User: What does the starting design look like, and how does it sit on its target?
Target, an actinomycete (S)-ureidoglycine aminohydrolase cupin domain-containing protein: MRQRLYVPDVTAGELAQSCPPGTSVVQGEPTAAYTEFGGDGDGDAVADDGLDIGLWEMTPGIVTDVEQDECFLVVAGEGSVTFEDGTTLALRPGTLVQLHEGERTTWTVIRTLRKVYVAGRIAH
Starting minibinder, 64 residues: EEEEEEEDDEDDEAEWYKEYMREGFEILAAFLEEKAEKSGNKEKNRKRKEYFDKFKEEVLEELQ

In silico complex, binder last:
């Protein structure tokens, strides 16, 4: 029996999409879910400020993706991310990574990976 | 004297995780703060910070 104080947003496994746009599954049947912090649904009148902060999870599998500007911290799970130049970073709780717009990445998830992320297109 | 020079740290991954995680949250919080200032949405940014801080506390507490 686990705590469920944050069922709507943190651990419930509510899936936003199983394969987000721009993501291609290479192996397995990974699914992904995310929940935005501070987006409590009041938001059609709130200006799009280009900032997205929240929790993201992916179950085991291998996918490729094209990234946007983002910084994230892994809070649970195990895996790796490989960049287009072949650099591979291990992902484990405590790992902090910065991603840049346009980077093509391959994510290999061994145990359901959970990260808190800050991503955004900031208006100039 | 009781300086602790611990040389029998075989595999203290739990302590490493806690410290690394705390540092990671601080770096991410600074990144959030900078982006939030540029976004200018004061009310939404306050809520974002509240949720972020609450999540940080939850994670760090679980690592104890």
């Amino acid at each position: 029996m686990r705590q469920r104080l944050y069922v709507p947003d943190v651990t419930a496994g509510e899936l936003a999409q199983s394969c987000p746009p721009g993501t291609s599954v290479v192996q397995g049947e990974p699914t992904a879910a995310y929940t935005e912090f501070g987006g409590d649904g009041d938001g059609d009148a709130v200006a799009d400020d280009g900032l997205d902060i929240g929790l993201w999870e992916m179950t085991p599998g291998i996918v490729t993706d094209v990234e946007q500007d983002e910084c994230f911290l892994v809070v649970a799970g195990e895996g790796s991310v490989t960049f287009e130049d072949g650099t591979t970073l291990a992902l484990r709780p405590g790992t902090l990574v910065q991603l840049h717009e346009g980077e093509r990445t391959t994510w290999t998830v061994i145990r359901t990976l959970r990260k808190v992320y800050v991503a955004g297109r900031i208006a100039h | 004297e009781e300086e602790e020079e611990e040389e029998d740290d075989e595999d203290d991954e739990a302590e490493w995780y806690k410290e690394y995680m705390r540092e990671g949250f601080e770096i991410l919080a600074a990144f959030l703060e900078e982006k939030a200032e540029k976004s200018g949405n004061k009310e939404k940014n306050r809520k974002r910070k509240e949720y972020f801080d609450k999540f940080k506390e939850e994670v760090l507490e679980e690592l104890q």

Reply: It lays two helices across the target's strands. From the first, M21, F25, L28 and F31 cover a hydrophobic patch including target C71, L73, V75, V116 and V118. From the second, Y51, F52 and F55 gather around target F37, while R48 pairs with target D49. All structures and binding effects here are computed predictions, not measurements.

User: Each step modifies the best design so far, the parent. Should I expect M21->L/L28->R/N41->S to bind better or worse?

Reply: Far worse; predicted binding drops and no reliable pose emerges. The parent's L28 nestles against target C71, V116 and V118, where a charged arginine is probably unwelcome, though the other replacements may contribute.

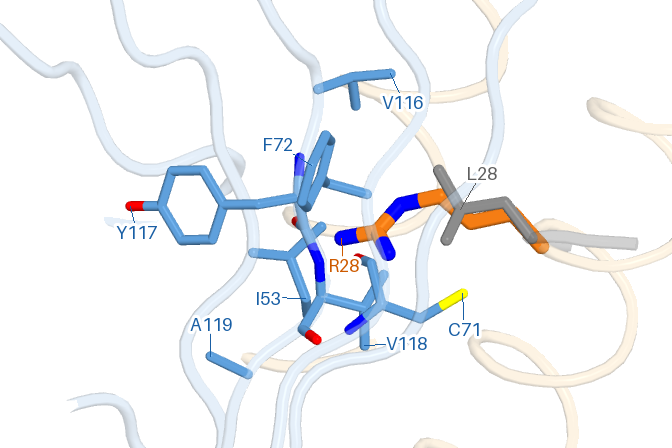
L28->R overlaid on the parent's pose near target C71, V116 and V118, with the old side chain gray, the new one orange and target residues blue. In every panel, a dashed line is a polar contact in that particular model; the text goes by what most predictions agree on, which may be fewer bonds.

User: Would Y20->Q/R48->I/E58->R bind better or worse than the parent?

Reply: Far worse, by prediction, with no dependable placement. Y20 loses the ring resting on target G94, and isoleucine cannot reproduce R48's salt bridge to target D49. Which replacement matters most is unresolved.

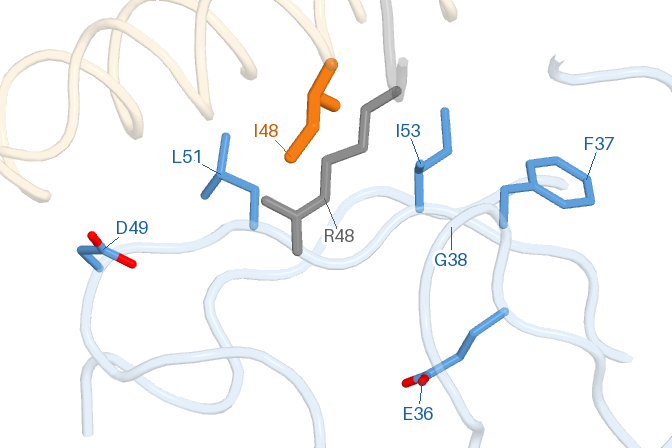
R48->I near target D49, L51 and I53.

User: Is M21->N/S39->W/K54->L an upgrade?

Reply: No, a large predicted downgrade, leaving the pose uncertain. Short, polar asparagine seems a poor substitute for M21 against target L73 and V75. Bulky tryptophan also removes the S39 hydroxyl that bonds to target D49.

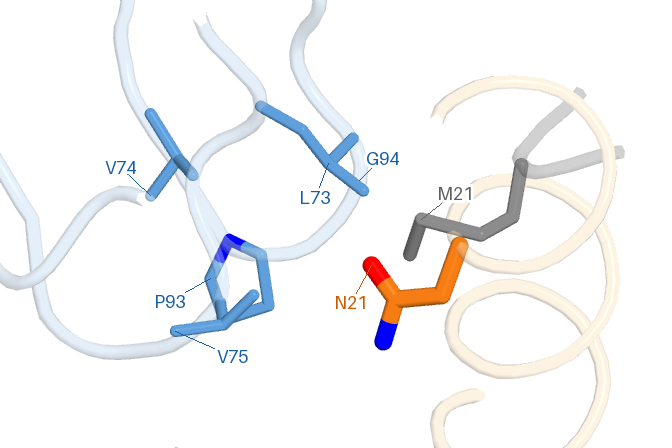
M21->N near target L73, V75, P93 and G94.

User: How does F31->D/K47->M/K54->P affect the bound state?

Reply: It is greatly destabilised in the prediction, with no clear pose. Aspartate puts a charge where F31 covers target C71 and V118, and proline at 54 may disrupt the second helix.

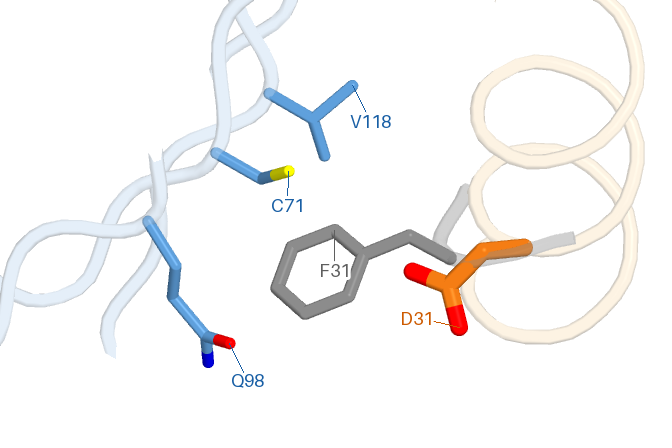
F31->D overlaid on the parent's pose near target C71 and V118.

User: I'm considering ordering R48->F/F52->M. Better or worse?

Reply: Far worse; modelled binding falls and the binder finds no convincing position. R48's polar links disappear along with the F52 ring against target F37 and V116. Flexible methionine may fill that space less well.

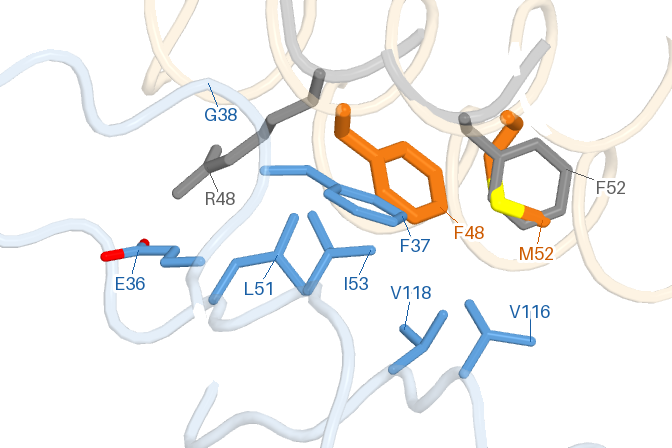
R48->F/F52->M overlaid on the parent's pose near target F37, I53 and V116.

User: Would L28->R/F55->D beat the parent?

Reply: No, it is predicted to be far worse, without a trustworthy pose. The parent's F55 sits among target F37, L55, V75 and V116. Both replacements bring charge to hydrophobic surface, where shedding water is likely costly.

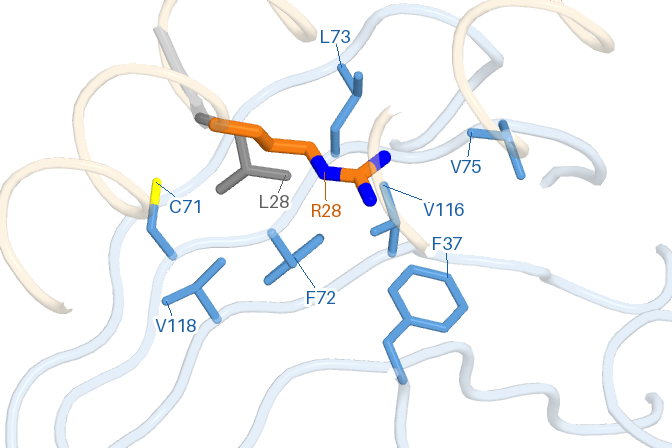
L28->R overlaid on the parent's pose near target C71, V116 and V118.

User: Is K44->R/E62->G/L63->I an upgrade?

Reply: Yes, a predicted upgrade, and it becomes the parent. K44 only grazes the target, whereas arginine's broad charged group forms salt bridges with target E36 and D49 and a hydrogen bond to the target A47 backbone. That plausibly outweighs F25 losing target V116. G62 and I63 make only glancing contact, though their share is unknown.

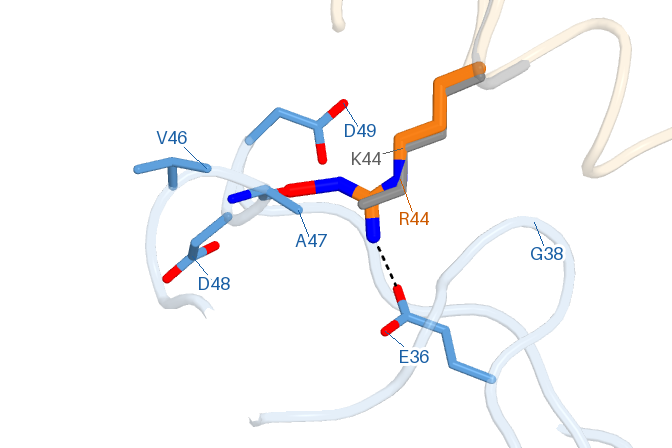
K44->R near target E36, A47 and D49.

User: What does G24->I/K54->L do to the bound state?

Reply: It is predicted to be destabilised. Isoleucine fills in against target L73 and L96, which glycine only brushes, and position 54 has no lasting contact either way. The contacts don't explain the decline.

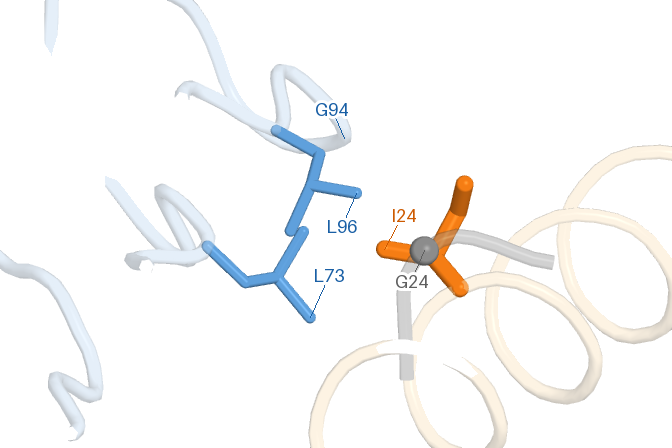
G24->I near target L73, G94 and L96.

User: If I order F31->V/A36->D/R48->N, should I expect better or worse?

Reply: Worse; computed binding drops. V31 still reaches target C71 and V118, but D36 loses a faint contact with target L51. N48 keeps only target I53, giving up the links to target D49 and L51, and R44 parts from target E36. These losses may add up.

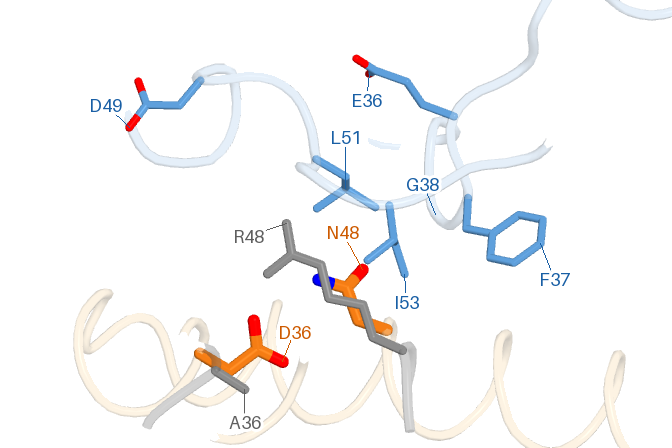
R48->N/A36->D near target D49, L51 and I53.

User: Would E15->A/G24->Q/F31->Y bind better or worse?

Reply: Better than the parent in the prediction, so all three carry forward. Q24 lies against target L73 and L96, as isoleucine does, but its amide also hydrogen-bonds to the target G94 backbone, which may be the useful difference. Y31 keeps the ring's contacts and adds target E70. Position 15 stays off the interface.

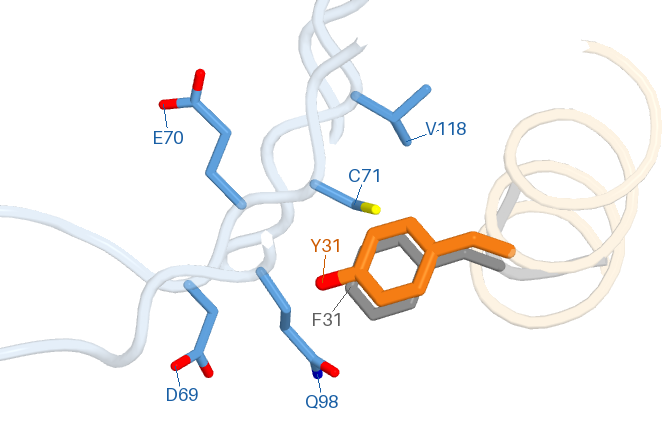
F31->Y near target E70, C71 and V118.

User: Is L28->Y/F52->L/E58->K an upgrade?

Reply: No, a steep predicted downgrade, with no settled pose. Tyrosine may be too large for L28's place on the strands, while leucine removes the F52 ring beside target V116. E58 has only marginal contacts to lose.

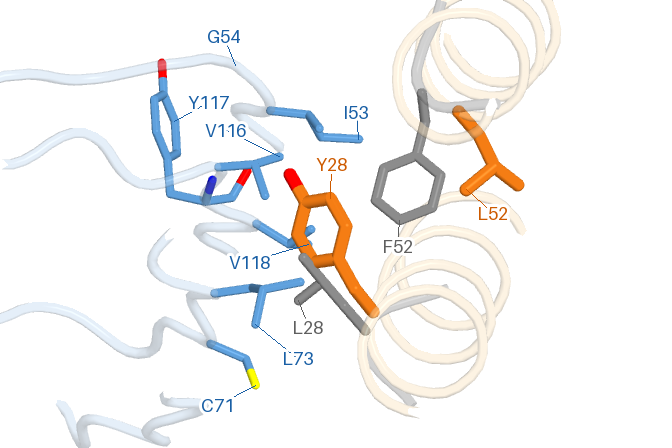
L28->Y/F52->L overlaid on the parent's pose near target C71, V116 and V118.

User: How would you characterise the bound state with K35->W/R48->N/E58->T?

Reply: Strongly destabilised, as modelled. W35 adds target G120 and T58 meets target V10, but N48 again lets go of target D49 and L51, and Q24 loses its bond to target G94. The new contacts apparently don't compensate.

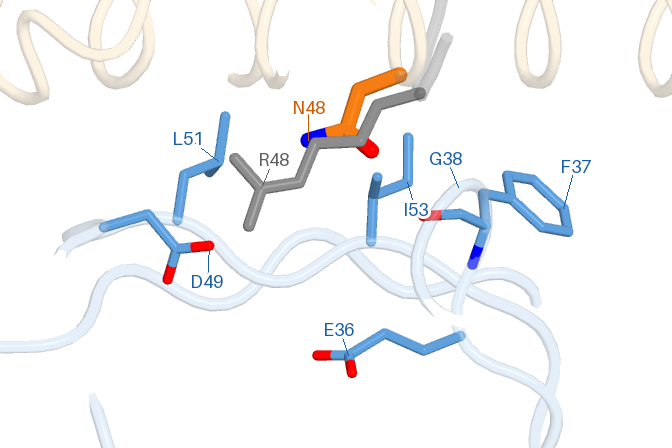
R48->N near target D49, L51 and I53.

User: I'm weighing an order of Y20->N/Y31->I. Better or worse?

Reply: Worse; expected binding drops. Y20 rests on target G94 and bonds to its backbone, whereas asparagine hardly reaches it. I31 retains target C71 but loses target E70 and V118, and Y17's bond to target P93 goes too. Despite extra contacts from F25 and V59, the rings' reach seems to be missed.

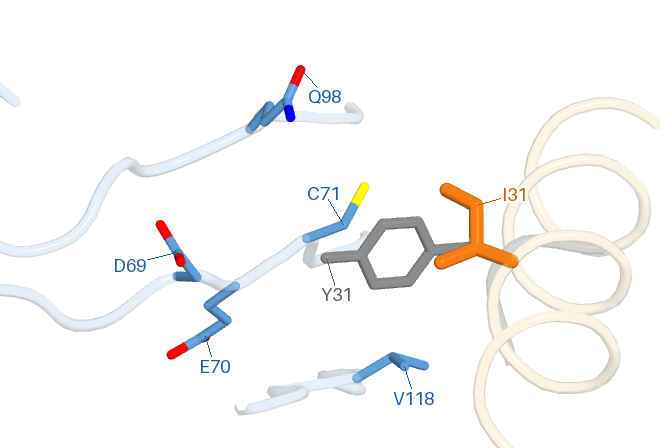
Y31->I near target E70, C71 and V118.

User: Would Y17->N/S39->V/N41->V do better or worse than the parent?

Reply: Far worse, the prediction says. N17 loses tyrosine's hydrogen bond to the target P93 backbone. Both valines leave target D49 and merely skim target L51, and R44 separates from target E36. Valine may suit this acidic loop poorly.

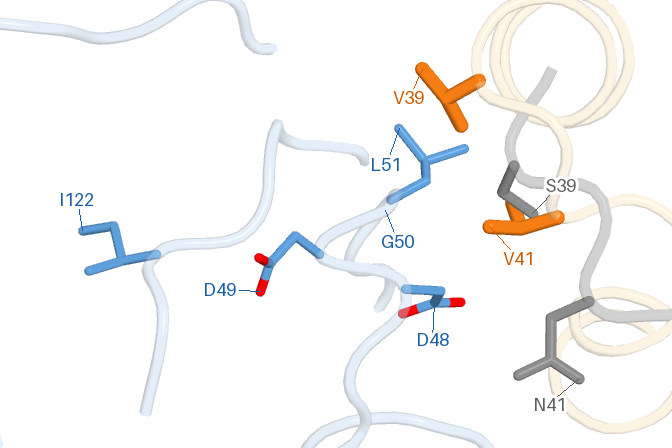
S39->V/N41->V near target D49 and L51.

User: Is R44->H/K47->F/Y51->L an upgrade?

Reply: No, a predicted downgrade. Histidine, shorter and mostly neutral, loses the salt bridges to target E36 and D49, a likely cause. F47 settles against target G38, but L51 on the binder gives up that contact, keeping only target F37.

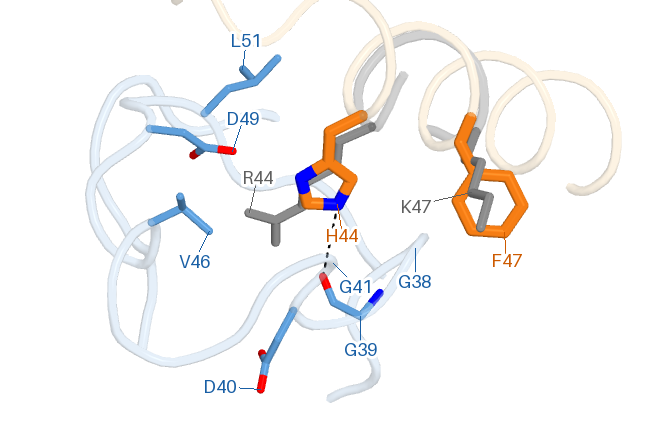
R44->H/K47->F near target G38, V46 and D49.

User: What is the impact of L32->F/F52->W/V59->L on the bound state?

Reply: It is heavily destabilised in the model. Yet F32 adds target L51, W52 trades target V116 for F37, I53 and V118, and L59 meets target V10. Y17 loses its bond to target P93 while Y31 gains one to target E70. Crowding is possible, but the contacts don't account for so large a fall.

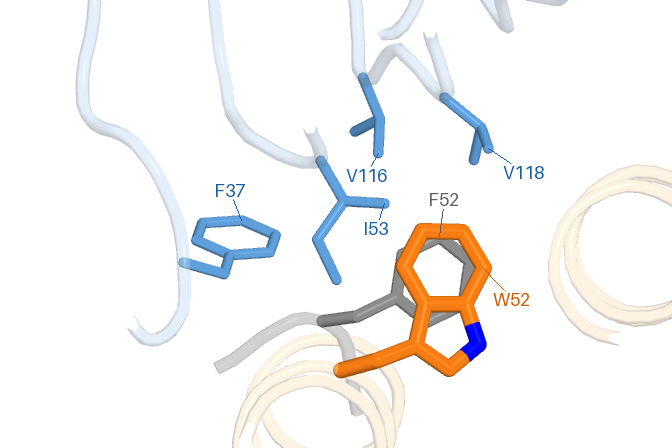
F52->W near target F37, I53, V116 and V118.

User: Suppose I order R48->P/D53->Y. Better or worse?

Reply: Better; predicted binding improves, making this the parent. Proline gives up R48's polar links but tucks against target F37, G38 and I53, and the pose shifts. R44 swaps target E36 for target D48 and S39 bonds to the target D49 backbone, while Y17's bond to target P93 is lost. The compact ring may permit a better seating, though Y53, without steady target contact, could contribute indirectly.

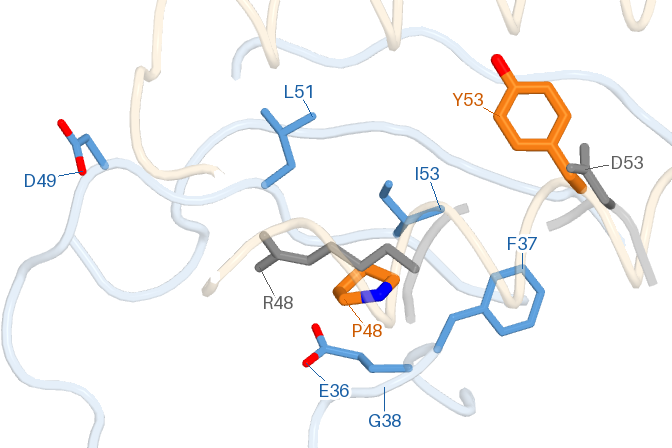
R48->P/D53->Y near target F37, G38 and I53.

User: Would M21->Q/N41->R/F55->L bind better or worse?

Reply: Far worse by prediction, with no credible pose. The parent's F55 spans target V10, F37, L55, V75 and V116, probably too wide a pocket for leucine. Glutamine also makes position 21 more polar beside target G94, while N41 has no steady contact to lose.

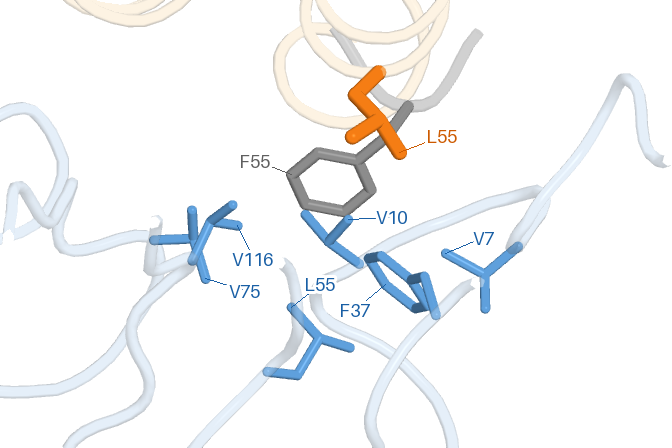
F55->L near target V10, F37, L55, V75 and V116.

User: Which design comes out best?

Reply: The one carrying E15->A/G24->Q/F31->Y/K44->R/R48->P/D53->Y/E62->G/L63->I. It has a confidently modelled interface and is predicted to bind far better than the start.
Its sequence: EEEEEEEDDEDDEAAWYKEYMREQFEILAAYLEEKAEKSGNKERNRKPKEYFYKFKEEVLEGIQ

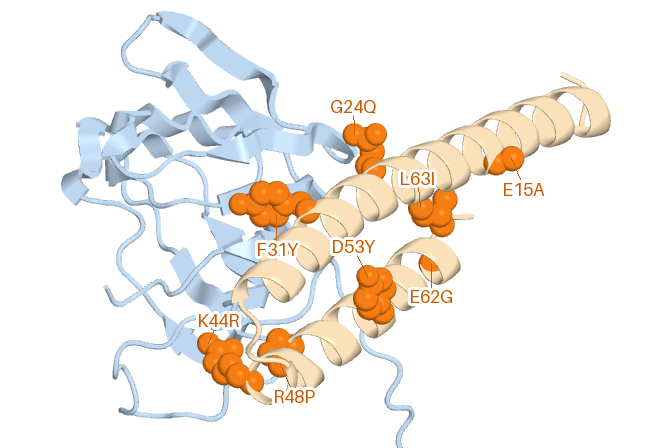
The final complex, target pale blue and binder pale orange, with side chains that differ from the start as orange spheres.

User: So what does this target want from a binder?

Reply: The predictions favor a closely fitted hydrophobic core, although every step combines replacements, so individual roles are inferred. On the binder, that means methionine at 21, leucine at 28 against target C71 and V118, and phenylalanines at 52 and 55 against target F37 and V116. Aromatic rings are preferred at 20, 31 and 51.

Around that core, they favor Y20 and Q24 bonding to the target G94 backbone, and S39 and R44 engaging the acidic stretch, where R44 finally pairs with target D48 and D52. At 48, proline with a shifted pose does well, while variants with isoleucine, phenylalanine or asparagine do not.

They argue against putting charge on the hydrophobic patch, shrinking the aromatic anchors, or adding bulk simply to gain contacts.